Editing a minibinder against a DUF2958 domain-containing protein

The starting design is a 66-residue minibinder that lays its first two helices against a helical surface of the target, a DUF2958 domain-containing protein from Pseudomonadota. All structures and binding outcomes here are computer predictions, not measurements.

Target: MKKTNTCARLSIEAFSALFELRSFINQSQKKVLALLMKGEEAEFFMNQLIALEKLVSSMPVTYQQDGKGDAAVVYLHYFAGGSDWYITEKDMAGGVAQAYGLAILNGDLEMAEMGYISIAELTQCGVEIDLYFKPCTLGQIKKTRGLLLEI

Starting design: GIEELFKALHDFLESFQEEASKRVIEDPEGVRQLKKMLAELVMADISEEELARRIEKIKQRMVALL

This is the structural model for those sequences.
């Protein structure tokens, strides 16, 4: 009884989180995540989605990290092929049209640039959100990716 | 029982999430209300009868958003 009730409550929280994240995760990835939450690693993915929804709900909106430079925190990582998008702020309305962050297209570190990023366009193009990403500073991202100078 | 009620809610929520992914939902207040109702239900320690009543209200909110 108690254990079953607890598992059902976790599952409800996880699917609620997936619904809340519907604009931040592409269609194909959402389908896979729904299946993974019913599989052998279900509890892991349930907790990952619950944590991600909490993170997205609380992350800063565009302009709230202005002036922080490399101390700005990256909250989300999107990737496709050799391209990466590191999101520091979501859209001011809490949406997906005009987020902000660091884009590295096709691994081109020389052309890597901070700017507006449309999460809506990323999800429309089938770009995946990184479920294993842990928030860290832009400075740490630049060191990890080999961006030695301000770009 | 309580177990069957939570299972039924889970199944409905899974179906709702799948349908909601196919649509543009333009009712941010309705979405906030749904989130609140689900959060309160998950935290609640209530009778089977009250659980059933809340689940029906939650289902109605989900349908209304579609």

The binder's first helix runs along the target, with Phe6 near one end of the interface and Ser21 at the other. In between, binder Leu9 and Leu13 rest on target Ile12, while binder Phe16, Gln17, Ala20, Ile25 and Val31 gather around target Phe19. Each mutant is made from the best design so far, called the template, and compared with it.

The first mutant has tyrosine in place of binder His10, which hydrogen-bonds to target Ser11 and lies against target Phe15. Predicted binding with this edit worsens sharply. No reliable pose emerges, so there are no new contacts to inspect. The longer side chain may be unable to fit where histidine makes its hydrogen bond.

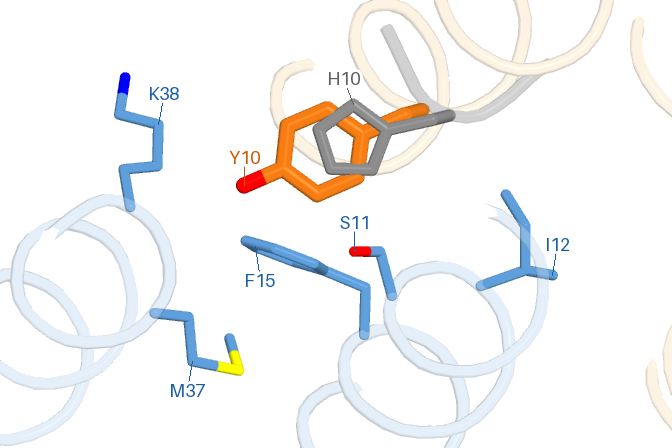
Tyrosine in place of binder His10 near target Ser11 and Phe15, with the old side chain gray, the new one orange and target residues blue. Only one of the repeated predictions is pictured each time, with dashes for its possible hydrogen bonds; a bond that most other predictions lack is treated as absent in the text.

Next comes valine in place of binder Ala20, whose methyl group touches target Phe19. Compared with the template, this edit is predicted to reduce affinity greatly, and the binder finds no convincing placement. Valine branches close to the backbone, so it may crowd a spot that alanine fits, and it is also less suited to a helix.

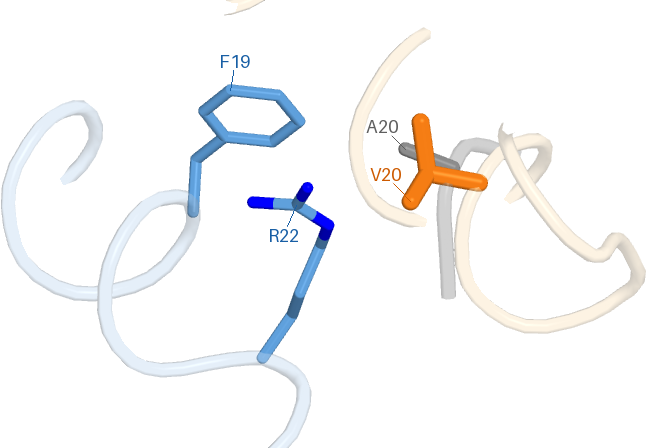
Valine in place of binder Ala20, beside target Phe19 and Arg22.

Another mutant puts methionine in place of binder Leu13, which sits on target Ile12 and Phe15. Owing to this edit, the modelled complex strengthens. Met13 keeps both contacts and also reaches target Ser16. Elsewhere, binder Leu34 meets target Phe19, and binder Phe6 leaves target Ile12. A longer, unbranched hydrophobic chain plausibly follows this surface more closely. The mutant becomes the template.

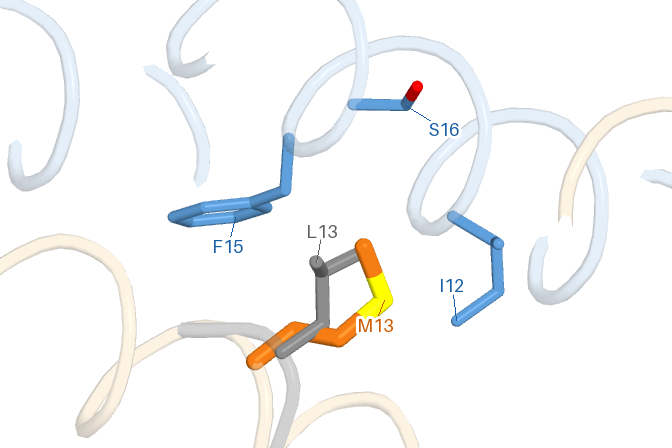
Methionine in place of binder Leu13, with target Ile12, Phe15 and Ser16.

Two edits now come together, tyrosine in place of binder Glu14 and tyrosine in place of binder Lys22. Glu14 touches target Phe15 and forms a salt bridge with target Lys38, whereas Lys22 only grazes target Gln27. This mutant is predicted to bind much less strongly. Tyr14 touches target Ala34 instead of its old partners, and Tyr22 hydrogen-bonds to target Gln27 and Lys31. Binder Asp11 picks up the salt bridge to Lys38, but binder Phe6, His10 and Met13 each lose a contact. The gains apparently fail to offset the disturbance along the first helix, though neither edit can be blamed alone.

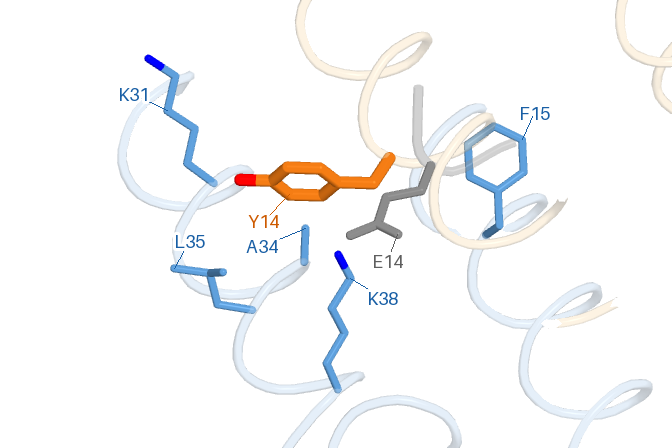
Tyrosine in place of binder Glu14, with target Phe15, Ala34 and Lys38.

Valine in place of binder Ala20, the neighbor of target Phe19, is then tried on the template carrying Met13. The mutant binds the target worse, according to the prediction. Val20 still touches Phe19, but binder Ile25 loses that ring and Met13 loses target Ser16. This supports the idea that extra bulk here keeps nearby side chains from settling.

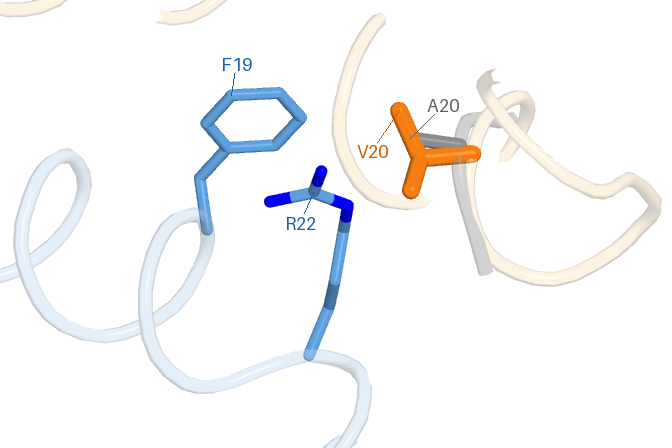
Valine in place of binder Ala20, with target Phe19 and Arg22.

The following mutant has serine in place of binder Gln17, which leans on target Leu18. Modelled binding with this edit deteriorates badly, and no dependable pose remains. Although glutamine is polar, its carbon stem can cover a hydrophobic neighbor, and serine is probably too short to do so.

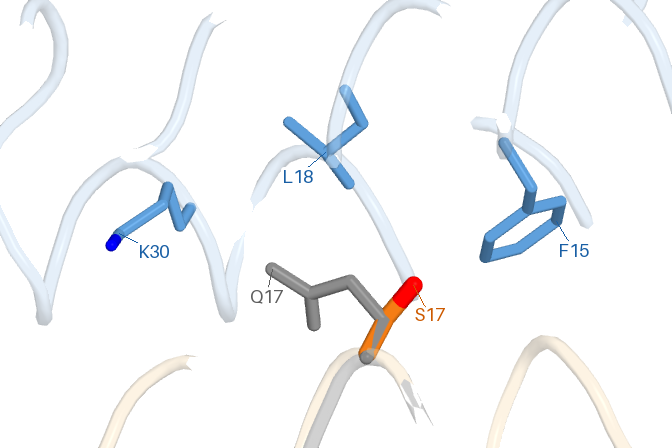
Serine in place of binder Gln17, near target Phe15, Leu18 and Lys30.

Methionine in place of binder Phe6 is paired with tyrosine in place of binder Phe16. Phe6 lies on target Ala8 and Arg9, and Phe16 on target Phe19. Relative to the template, the pair is predicted to lower affinity steeply. The binder's position becomes uncertain. Removing a flat ring at one site or adding a hydroxyl at the other could spoil the packing, and the two effects cannot be separated.

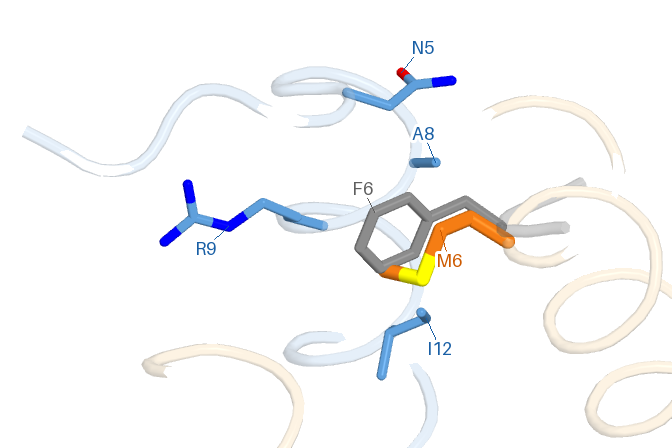
Methionine in place of binder Phe6, near target Asn5, Ala8, Arg9 and Ile12.

Then comes glutamate in place of binder Ala8, which has no consistent contact with the target. With this edit, the computed complex weakens greatly. Glu8 makes no consistent contact either. Binder Ser21 gains a hydrogen bond to target Lys30, and binder Lys35 stops touching target Glu20, but these small changes do not explain so large a drop.

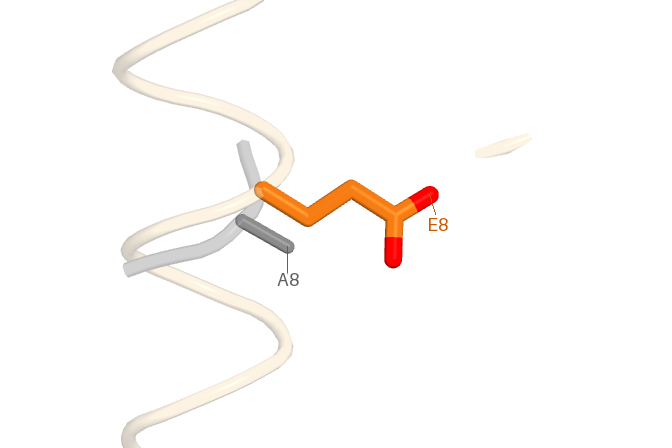
Glutamate in place of binder Ala8, with no target residue close enough to be drawn.

In the second helix, alanine in place of binder Pro28 is combined with phenylalanine in place of binder Lys35. Pro28 has no regular partner on the target, while Lys35 touches target Glu20 and forms a salt bridge with target Glu53. The mutant is predicted to bind far more strongly. The pose shifts, with Ala28 reaching target Phe19 and Phe35 lying across target Phe15, Ser16 and Phe19. Binder Phe6 trades target Arg9 for Thr4 and Asn5, Met13 trades target Ser16 for Ser11, and binder Glu3 leaves target Thr4.

Covering two target rings with a third plausibly repays the lost salt bridge, and alanine may let the start of the helix approach more closely. The credit belongs to the pair, and both edits join Met13 in the new template.

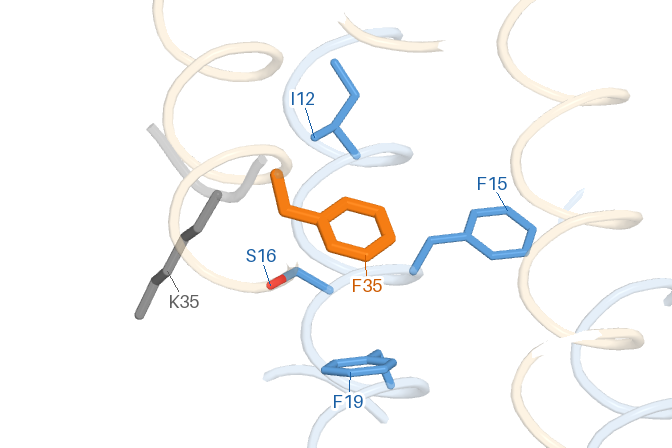
Phenylalanine in place of binder Lys35, with target Ile12, Phe15, Ser16 and Phe19 and the earlier binder overlaid on the mutant's pose.

The next mutant has leucine in place of binder Gln17 and glutamine in place of binder Glu18. In the current pose, Gln17 touches target Phe15, Leu18 and Lys30, and Glu18 forms a salt bridge with target Lys31. The mutant is expected to bind the target about equally well. Leu17 keeps Phe15 and Leu18, while Gln18 merely brushes target Gln27 and Lys31. Binder Glu14 and Phe16 gain contacts with target Ala34 and Phe19, respectively, and binder Arg32 stops resting on target Glu20. Either the Lys31 salt bridge matters little or the new packing offsets its loss. The template is kept.

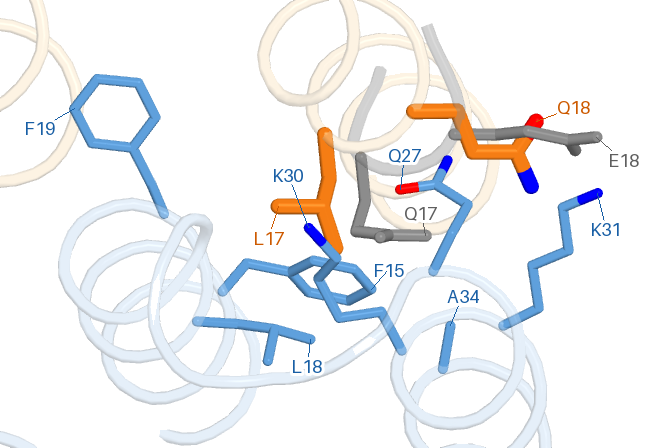
Leucine in place of binder Gln17 and glutamine in place of binder Glu18, near target Phe15, Leu18, Lys30 and Lys31.

Isoleucine in place of binder Val31 adds one carbon to a side chain that touches target Phe19. Predicted binding with this edit falls off severely, leaving no trustworthy pose. As at binder position 20, the space beside Phe19 seems too tight for a larger residue.

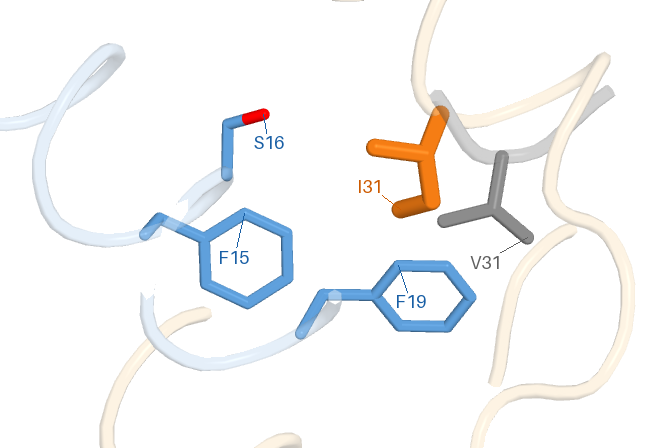
Isoleucine in place of binder Val31, with target Phe15, Ser16 and Phe19.

Tryptophan in place of binder Ser21 comes with tyrosine in place of binder Val42. Ser21 hydrogen-bonds to target Lys30. Val42 nestles against target Ala8, Arg9 and Ile12 and makes a backbone hydrogen bond to target Asn5. Compared with the template, these edits are predicted to cut affinity drastically. The complex has no well-defined arrangement. Either large ring could obstruct a close approach, and the mutant cannot tell us which.

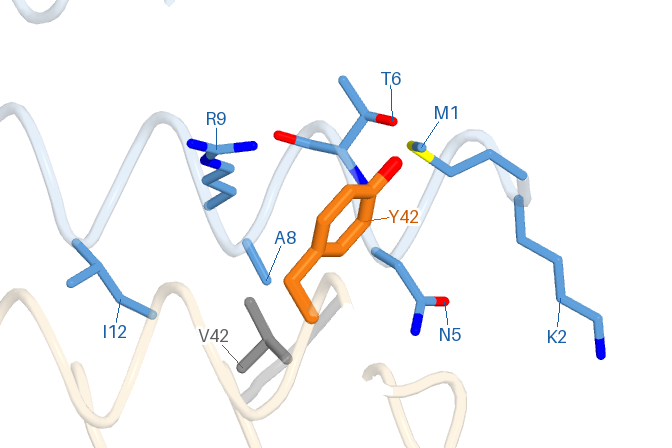
Tyrosine in place of binder Val42, near target Asn5, Ala8, Arg9 and Ile12, with the mutant overlaid on the template's pose.

Another pair is glycine in place of binder Met13 and glutamine in place of binder Glu14. Met13 covers target Ser11, Ile12 and Phe15, while Glu14 touches Phe15 and pairs with target Lys38. Owing to these edits, the modelled complex becomes much weaker, and no credible pose is found. Glycine removes a central side chain and tends to loosen helices, while glutamine removes the charge needed for the salt bridge. Either or both could be responsible.

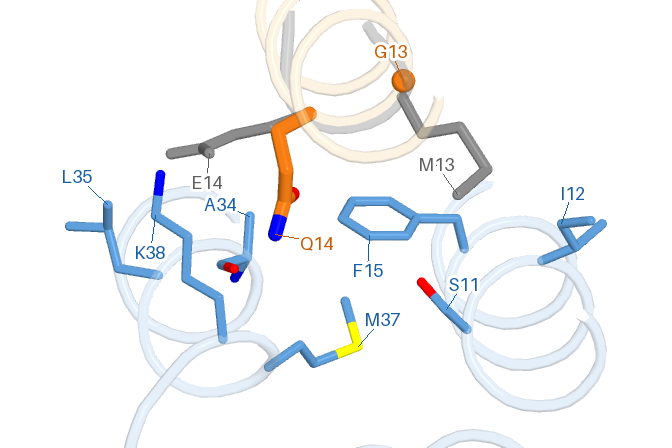
Glycine in place of binder Met13 and glutamine in place of binder Glu14, near target Ile12, Phe15 and Lys38, with the mutant overlaid on the template's pose.

Serine in place of binder Leu9 alters a residue that rests on target Ile12. This mutant is predicted to bind about as strongly as the template. Ser9 makes no lasting contact, and binder Phe16 gains one with target Phe19. Leu9 may be dispensable because binder Met13, Leu38, Ala39 and Val42 also cover Ile12. The edit is not carried forward.

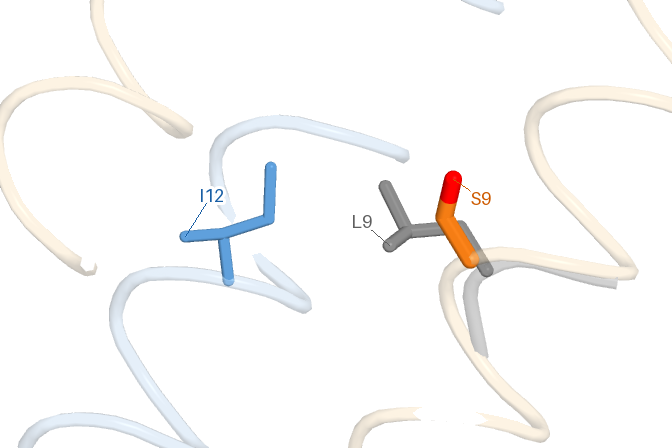
Serine in place of binder Leu9, beside target Ile12.

Serine in place of binder Gln17 now appears together with proline in place of binder Ala28. Gln17 touches target Phe15, Leu18 and Lys30, and Ala28 touches target Phe19. The mutant binds the target far worse, by prediction. Ser17 keeps only Phe15, and Pro28 has no stable contact. Serine alone was costly on an earlier template and could account for the drop, so this does not establish what Ala28 contributes.

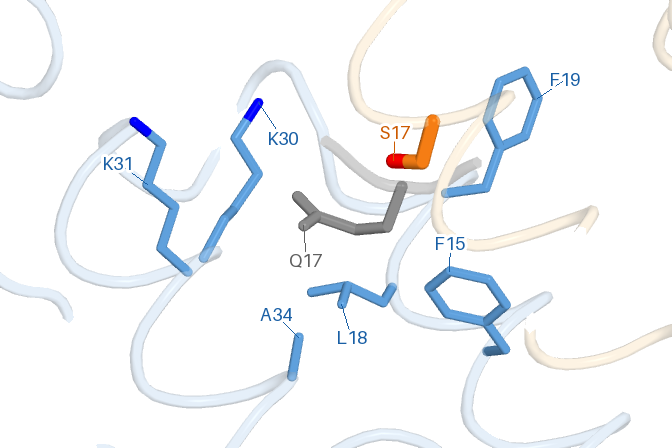
Serine in place of binder Gln17, with target Phe15, Leu18 and Lys30.

Phenylalanine in place of binder Gln17 puts a ring at that same site against target Phe15, Leu18 and Lys30. Computed binding with this edit holds about level. Phe17 keeps those partners and adds target Phe19, but the salt bridge from binder Glu18 to target Lys31 and the hydrogen bond from binder Ser21 to target Lys30 disappear. The extra packing and lost polar contacts may roughly cancel, and the template stays.

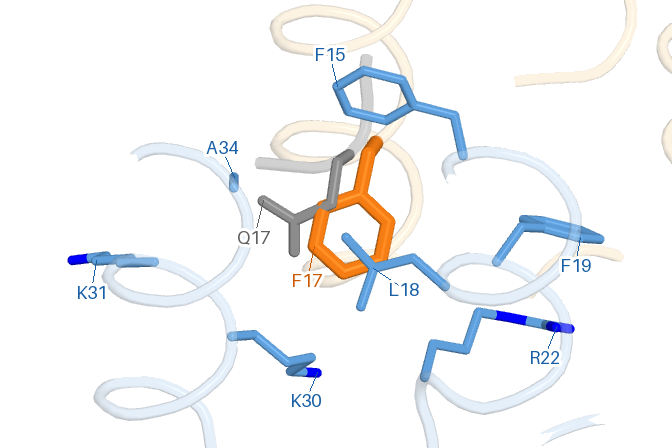
Phenylalanine in place of binder Gln17, with target Phe15, Leu18, Phe19 and Lys30.

The best design overall has methionine in place of Leu13, alanine in place of Pro28 and phenylalanine in place of Lys35. It is predicted to bind far better than the starting design, and its interface is modelled with confidence.

Final design: GIEELFKALHDFMESFQEEASKRVIEDAEGVRQLFKMLAELVMADISEEELARRIEKIKQRMVALL

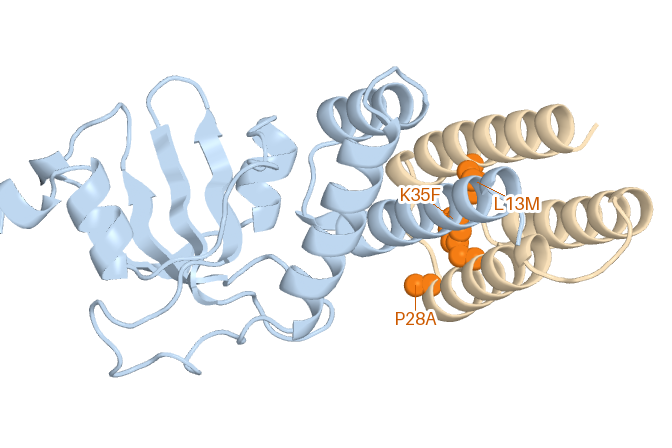
The whole final complex, with the target pale blue, the binder pale orange and the side chains that differ from the start as orange spheres.

The predictions favor a binder that covers target Ile12, Phe15 and Phe19 with closely fitted hydrophobic side chains. That means methionine at binder position 13, and phenylalanine at 35 together with alanine at 28. Binder position 17 appears to need enough length to reach target Leu18: glutamine and phenylalanine serve, as does leucine alongside Gln18, but serine does not. Beside target Phe19, the predictions prefer the smaller Ala20 and Val31 on the binder, where even modest enlargement is costly.

They also favor keeping binder His10 over tyrosine and, for reasons the contacts do not reveal, binder Ala8 over glutamate. Binder Phe6, Phe16, Ser21, Val42 and Glu14, with its salt bridge to target Lys38, are prudent to retain, although they were changed only in pairs. Binder Leu9, and perhaps Glu18, look more forgiving. Above all, the predictions argue against adding bulk where the fit is already close, or shortening the side chains that cover the target's Phe15 and Leu18.